The target is a protein from Rhizobium meliloti that contains the ligand-binding domain of the AsnC/Lrp family of transcription regulators. The site in question is formed mainly by two helical stretches and the loop that follows the first of them, and the binder is an antibody Fv.

Target sequence: MQAAHLVARFESGKTCDQIAPRVKAIPFVTRIDSLAGEIDLLVSVDADSIDSVEDVRRQVASVPGIATVTTALVLRRHL

Starting design: VH: EVQLVESGGGLVQPGGSLRLSCAASGFTIDDEFIHWVRQAPGKGLEWVAATYGEDRYTTYADSVKGRFTISADTSKNTAYLQMNSLRAEDTAVYYCARFEDGTGYALHYWGQGTLVTVSS VL: DIQMTQSPSSLSASVGDRVTITCRASQSVGPAFAWYQQKPGKAPKLLIYSPSYLQSGVPSRFSGSRSGTDFTLTISSLQPEDFATYYCQQSFSDYTFGQGTKVEIK

The two are predicted to dock like this:
């Protein structure tokens, strides 16, 4: 399993309540957090490979209203 | 136990209208995707439409856009498919179905189907 | 729209045979993919999702794999209850099904 966080920003005028439901049903997504500040949504992913993490990023990026998605691979969990 | 029960099918003339219902039990539809999938007699499966709760994150197959409207009423725990301007090629068994989160929109639960016949 | 092309459209096989059904997506759908089984007069039943995860209650003789845009359903030793029609579905952007593969007794 490969853990990652997808860091998403929305297009202007979009809200987490509009976007998060569409992300909820994407494969390997385990958690979705709405954030204050420059980052709008943090999507936690436990996928079977790095290639699958990129496929999930592509699917999240295709959701209408999402402007950018950046992958942060998990190297180690400290809890 | 999760159940989906379709109703409202029947015989209708071309150009007519029909509303299908999908009554859900064992879960609440306010936080779920509900899909309609149809199957013409002797043919394969065709995805028709999907909705997420009453927030109306709706999407439609090109073949039904402008004619069909999917909706949900969370107070009745029921999804609907309003079918207008019906054509002979809309004749099919209509299933409602639900996916589970994290399964890539895989349709885990299906109703029994309701038959719509569009005929003169 | 993403087209899903199944091959073969039908096949005849004997109990105990190894059966392979393929589905090709017209563009990459990643893991947003599932296989369904349908018997006459019944609703479809989910077999495999995310294209290699076996749904609960599905026998271990069923397996799924992905190579790029090609997805494969394998039945390692065909049983009498496996004579059915099989459908693939992508869920990347919309929810299109393949045309189906009918598995018949030889």
């Amino acid at each position: 399993m490969q853990a990652a966080h997808l860091v998403a920003r929305f297009e202007s005028g979009k809200t987490c309540d509009q976007i998060a439901p569409r992300v909820k049903a994407i494969p390997f997504v385990t958690r979705i957090d709405s954030l204050a500040g420059e980052i709008d949504l943090l999507v936690s992913v436990d996928a079977d490979s790095i290639d699958s993490v990129e496929d999930v990023r592509r699917q999240v990026a295709s959701v209408p209203g999402i402007a950018t998605v950046t992958t942060a691979l998990v190297l180690r969990r400290h809890l | 136990e999760v159940q989906l029960v379709e109703s409202g099918g029947g015989l209708v003339q071309p150009g007519g209208s029909l509303r299908l219902s999908c009554a859900a039990s064992g879960f609440t539809i306010d936080d779920e995707f509900i899909h309609w999938v149809r199957q013409a007699p002797g043919k394969g499966l065709e995805w028709v439409a999907a909705t997420y709760g009453e927030d109306r994150y709706t999407t439609y197959a090109d073949s039904v856009k402008g004619r069909f409207t999917i909706s949900a009423d969370t107070s009745k725990n029921t999804a609907y498919l309003q079918m207008n301007s019906l054509r002979a090629e809309d004749t099919a068994v209509y299933y409602c179905a639900r996916f589970e989160d994290g399964t890539g929109y895989a349709l885990h639960y299906w109703g029994q189907g309701t038959l719509v016949t569009v005929s003169s | 729209d993403i087209q899903m092309t199944q091959s073969p459209s039908s096949l005849s096989a004997s109990v105990g045979d190894r059966v392979t059904i393929t589905c090709r997506a017209s563009q990459s759908v990643g893991p947003a993919f599932a296989w369904y089984q349908q018997k006459p007069g019944k609703a479809p039943k989910l077999l495999i999702y995310s294209p290699s995860y076996l749904q609960s209650g599905v026998p271990s003789r069923f397996s799924g794999s992905r190579s790029g845009t090609d997805f494969t359903l394998t039945i390692s030793s065909l049983q009498p209850e496996d004579f059915a029609t099989y459908y693939c579905q992508q869920s990347f952007s919309d929810y299109t099904f393949g045309q189906g593969t009918k598995v018949e007794i030889k």

All structures and changes in binding described here are computed, and none has been measured. Binder residues carry the prefix H: or L: for the heavy or light chain, target residues have no prefix, and numbering is sequential along each chain.

In the starting model, the heavy chain covers the first helix. H:Phe33 and H:Tyr52 lie against Pro21, H:Tyr57 meets Arg22, H:Asp31 forms a salt bridge with Lys24, and H:Phe33, H:Phe99 and H:Tyr105 gather around Ala25. The light chain covers the loop at Pro27 and Phe28 and reaches Asp55, Arg58 and Gln59 on the second helix. Each step makes one swap in the parent sequence, meaning the best design so far.

The first step, H:F99H in CDR-H3, gives a design that is predicted to bind more tightly. Histidine rests against Ala25 as phenylalanine did, but the contacts further along the loop change. The backbone of H:Gly102 gains a hydrogen bond to that of Lys24, and the backbones of H:Thr103 and H:Gly104 bond to that of Ala25, while L:Phe92 loses its backbone bond to Gln59. The smaller, more polar ring may let CDR-H3 settle closer to the end of the helix. This variant becomes the parent sequence.

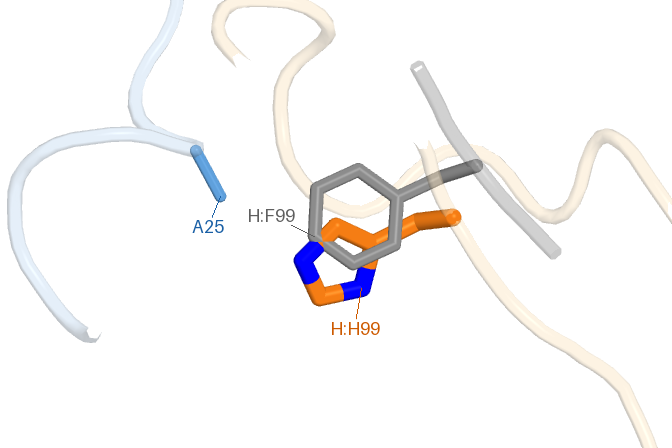
The swap H:F99H beside Ala25, with the old side chain in gray, the new one in orange and the target residue in blue. The close-ups each come from a single predicted structure, whose polar contacts are dashed; the discussion ignores those that don't recur across predictions.

With L:S93G in CDR-L3, predicted binding is essentially unchanged. Neither serine nor glycine keeps a contact with the target, so removing the hydroxyl appears to cost nothing at the interface. The serine is retained.

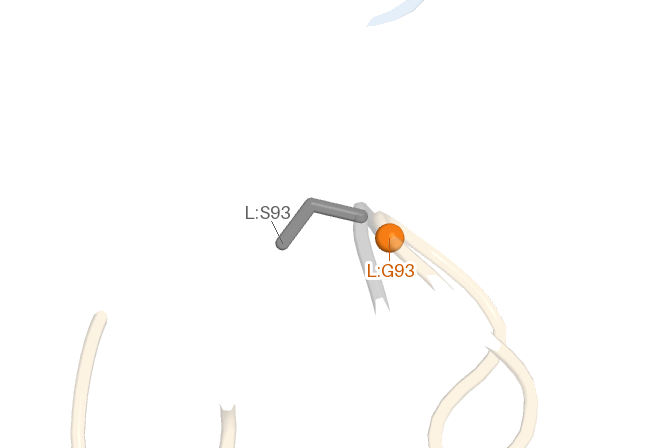
The swap L:S93G, with no target residue near enough to be drawn.

At the neighbouring position, the L:F92T variant is predicted to bind far more weakly. In the parent sequence, L:Phe92 lies across Arg58 and Gln59, whose long side chains offer an aromatic ring a broad surface. The threonine variant yields no reliable bound arrangement, so its contacts cannot be described. A short, branched side chain probably cannot cover the same stretch of helix, and the swap is dropped.

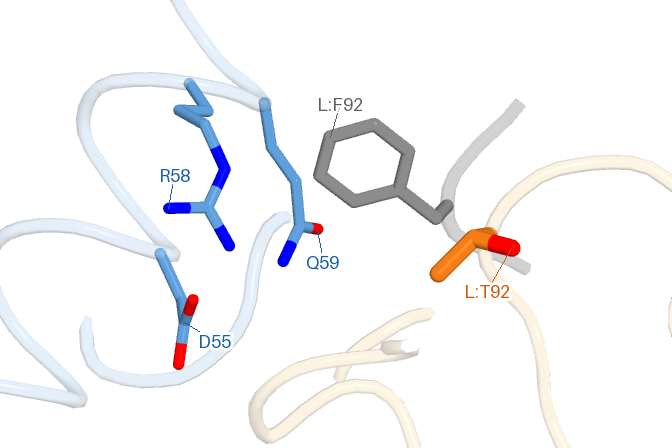
The swap L:F92T with Asp55, Arg58 and Gln59.

The swap L:Y53N in CDR-L2 weakens predicted binding. Tyrosine sits against Phe28 in the target loop, whereas asparagine makes no lasting contact. The likely cost is the loss of packing between aromatic rings, which a small polar amide is poorly suited to replace. L:Tyr53 stays.

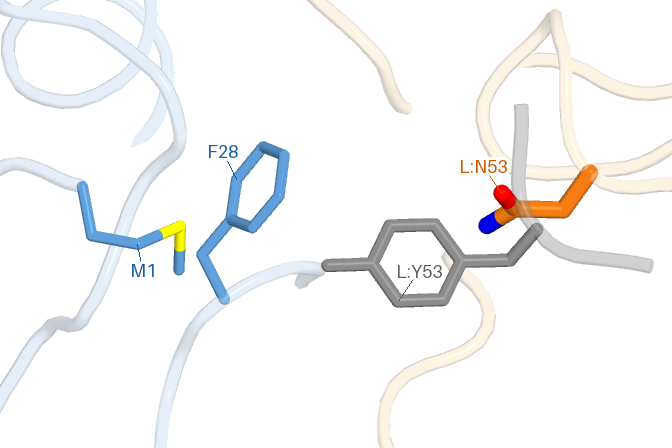
The swap L:Y53N with Met1 and Phe28.

After H:Y105A in CDR-H3, the design is predicted to bind more tightly. The tyrosine touched Ala25 and formed a hydrogen bond to the backbone of Arg22; alanine instead bonds through its own backbone to that of Ala25. H:Thr103 gives up its bond to Ala25, and L:Phe92 regains its backbone bond to Gln59. A large side chain can thus make plausible contacts and still be worth removing, perhaps because its bulk keeps the main chain from a better fit. The swap joins H:F99H in the parent sequence.

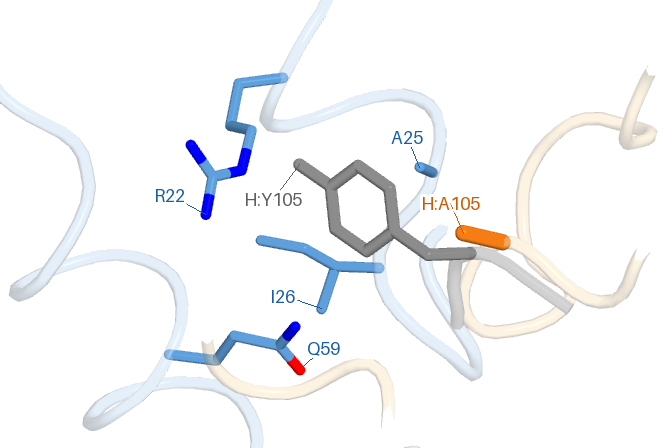
The swap H:Y105A with Arg22, Ala25, Ile26 and Gln59.

One residue earlier, H:G104F is predicted to make the Fv bind much more weakly. The glycine hydrogen-bonds to Ala25, backbone to backbone, and with phenylalanine in its place the binder cannot be positioned on the target with any certainty. Glycine permits close approach and unusual backbone angles, and a bulky ring could interfere with either. The parent sequence is kept.

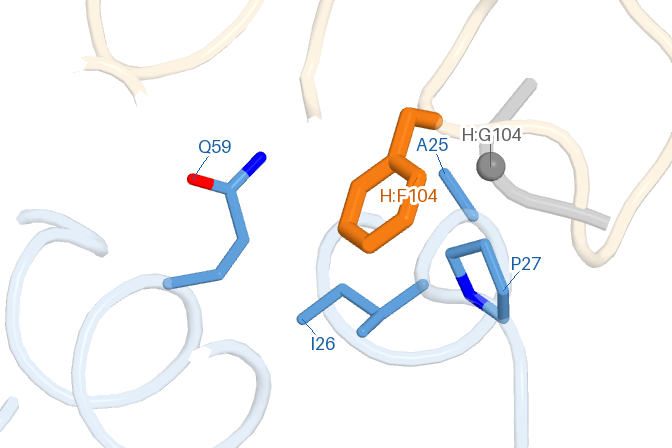
The swap H:G104F with Ala25, Ile26, Pro27 and Gln59.

In CDR-L1, L:S28R leads to tighter predicted binding. Serine formed hydrogen bonds with Arg58, whereas arginine lies against Asp55 and makes a salt bridge with it. The framework residue L:Arg66, which also pairs with Asp55, gains a hydrogen bond to Ser52. The new positive charge sits close to that of Arg58, but the gains around Asp55 seem to outweigh any repulsion. L:Arg28 is carried forward along with the two heavy-chain swaps.

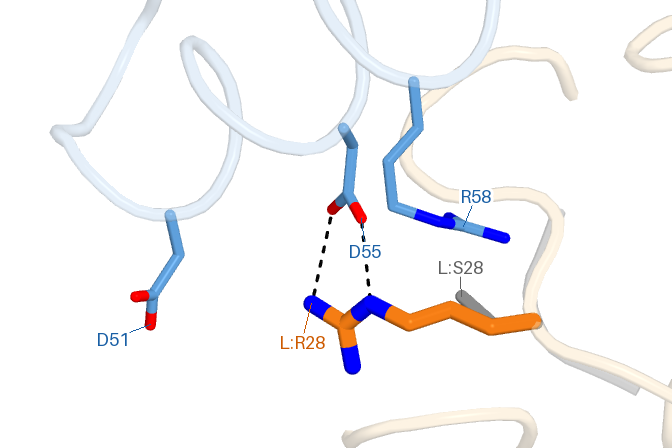
The swap L:S28R with Asp51, Asp55 and Arg58.

The variant carrying L:A32F, in the same loop, is predicted to bind far more weakly. Alanine touches only Pro27, while phenylalanine also reaches Ile26, Asp55 and Gln59. The heavy-chain contacts shift as well: H:Gly102 and H:Ala105 lose their backbone bonds to Phe28 and Ala25 respectively, and H:Tyr52 leaves Lys24. A salt bridge from H:Asp31 to Lys24 and a backbone bond from H:Thr103 to Ala25 appear, but seemingly do not compensate. The ring may act as a wedge, adding local contacts while disturbing the fit of CDR-H3, and the swap is discarded.

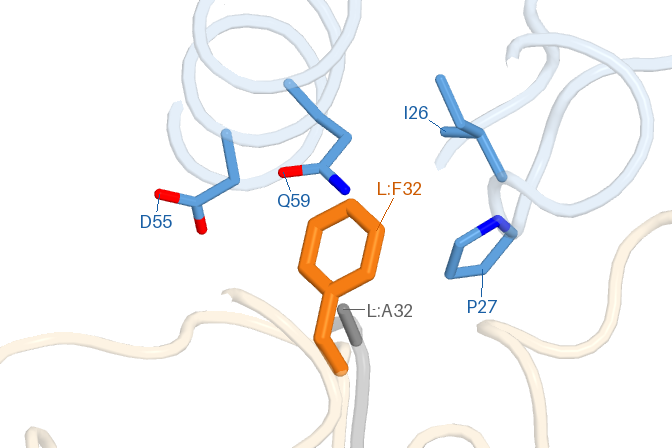
The swap L:A32F with Ile26, Pro27, Asp55 and Gln59.

The step H:R56S in CDR-H2 leaves predicted binding about where it was. Neither residue engages the target consistently, which suggests that the length and charge of this arginine matter little to the interface. The swap is not adopted.

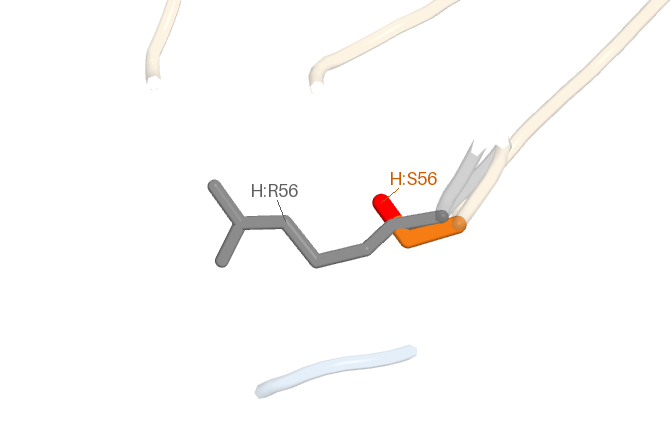
The swap H:R56S, with no target residue in drawing range.

For L:Q55Y in CDR-L2, the prediction shows no appreciable change in binding. Glutamine has no stable contact with the target, and the larger tyrosine finds none either. Added aromatic surface presumably helps only where it has a partner, and the glutamine remains.

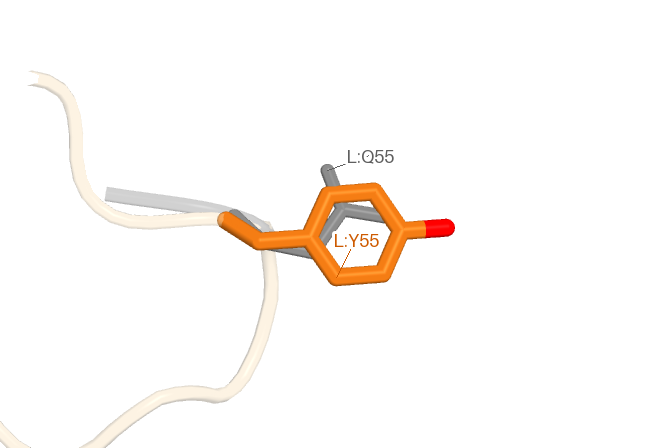
The swap L:Q55Y, with no target residue close enough to show.

The charge reversal H:E32K in CDR-H1 is predicted to bind about as tightly as the parent sequence. Neither glutamate nor lysine holds a contact with the target. Set beside L:S28R, this suggests that added positive charge is useful when it meets a specific acidic partner. The parent sequence is unchanged.

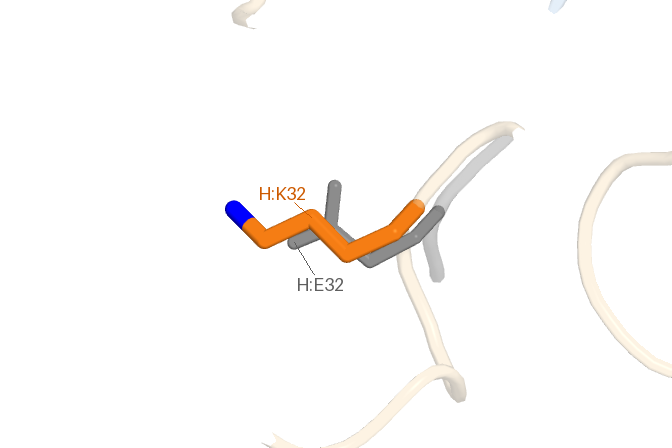
The swap H:E32K, with no target residue near enough to appear.

Removing a hydroxyl with H:Y52F in CDR-H2 makes little difference to predicted binding. Phenylalanine rests on Pro21 and Lys24 just as tyrosine does, so the ring appears to be the part that matters. The tyrosine is left in place.

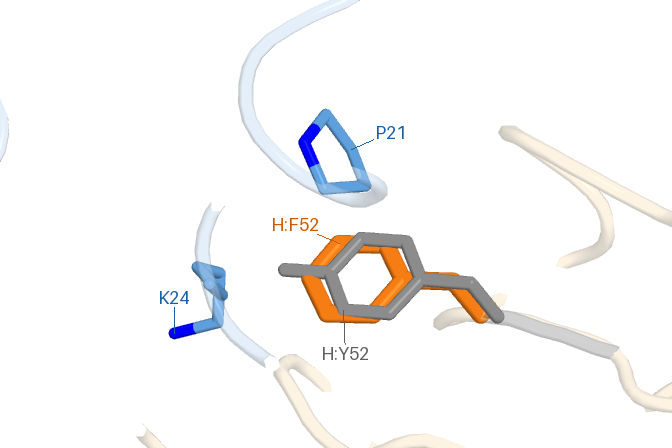
The swap H:Y52F with Pro21 and Lys24.

With L:S50M in CDR-L2, the Fv is predicted to bind much as before. Serine touches Phe28, and the longer, nonpolar methionine extends this contact to Pro27, while L:Arg66 loses its hydrogen bond to Ser52. The gain and the loss may cancel, or both may be minor. The swap is not carried forward.

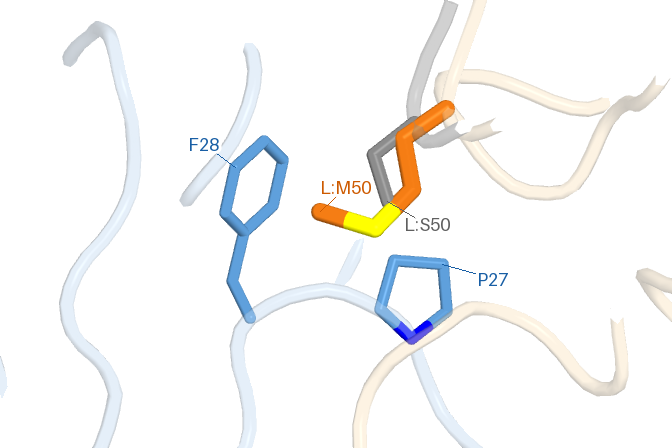
The swap L:S50M with Pro27 and Phe28.

The swap L:P31R in CDR-L1 greatly weakens predicted binding. Proline fits against Pro27, Phe28 and Asp55. Arginine keeps the contacts with Pro27 and Phe28 and adds a salt bridge to Asp48, but no longer touches Asp55. Elsewhere, L:Ser50 parts from Phe28, L:Arg66 from Ser52 and H:Tyr52 from Lys24. The compact, rigid proline probably helps to seat the loop in a way that a new ion pair cannot make up for, and it is retained.

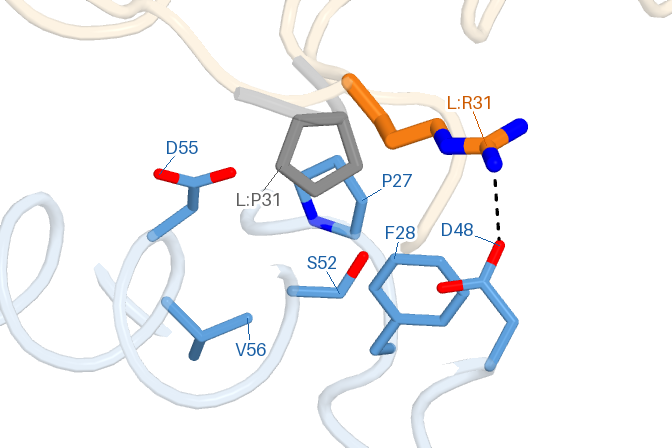
The swap L:P31R with Pro27, Phe28, Asp48, Ser52, Asp55 and Val56.

In CDR-H3, the H:G104I variant is predicted to bind more weakly. Isoleucine loses the backbone bond that glycine made to Ala25 and forms no persistent contact of its own. The loop also releases Lys24, which loses its packing and salt bridge with H:Asp101 and its backbone bond with H:Gly102. Together with the phenylalanine result, this suggests that the position has little room for bulk, whether aromatic or branched. The glycine stays.

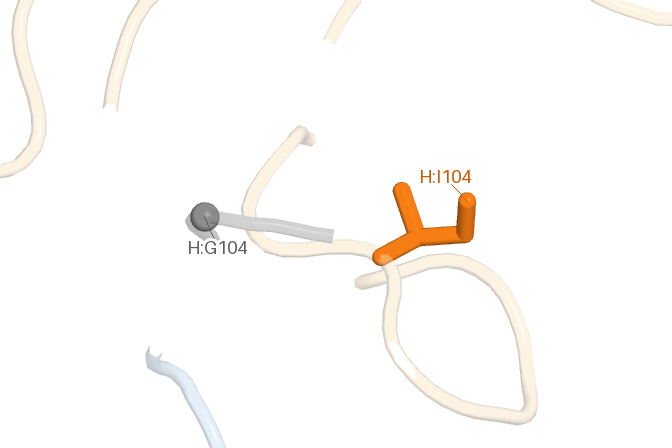
The swap H:G104I, with the old binder laid onto the new pose and no target residue near enough to be drawn.

The best design overall carries H:F99H, H:Y105A and L:S28R. It is predicted to bind far more tightly than the starting design, and its interface is modelled with confidence.

Final design: VH: EVQLVESGGGLVQPGGSLRLSCAASGFTIDDEFIHWVRQAPGKGLEWVAATYGEDRYTTYADSVKGRFTISADTSKNTAYLQMNSLRAEDTAVYYCARHEDGTGAALHYWGQGTLVTVSS VL: DIQMTQSPSSLSASVGDRVTITCRASQRVGPAFAWYQQKPGKAPKLLIYSPSYLQSGVPSRFSGSRSGTDFTLTISSLQPEDFATYYCQQSFSDYTFGQGTKVEIK

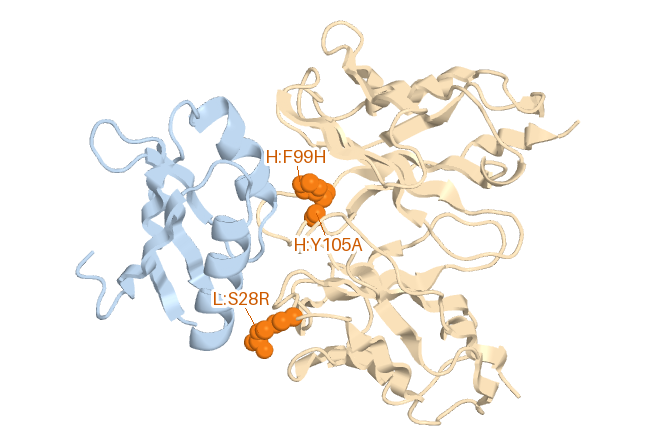
The whole final complex, with the target in pale blue, the binder in pale orange and the side chains that differ from the start as orange spheres.

At the end of the first helix, the predictions favor a CDR-H3 that binds through its main chain. H:Gly102 bonds to the backbones of Lys24 and Phe28, and H:Gly104 and H:Ala105 to that of Ala25. This arrangement goes with histidine over phenylalanine at H:99, alanine over tyrosine at H:105, and glycine at H:104. Alongside it, H:Asp101 pairs with Lys24, and aromatic rings at H:33, H:52 and H:57 cover Pro21, Arg22 and Lys24, with either tyrosine or phenylalanine serving at H:52.

On the light chain, the predictions favor compact residues against Pro27, namely L:Pro31 and L:Ala32, and aromatic rings at L:53 for Phe28 and at L:92 for Arg58 and Gln59. They also favor arginine at L:28, where it joins L:Arg66 in pairing with Asp55. The swaps tried at positions without target contacts make little predicted difference. The changes to avoid are replacing the rings at L:53 or L:92 with small polar groups and adding bulk at H:104, L:31 or L:32, even where the larger side chain makes new contacts of its own.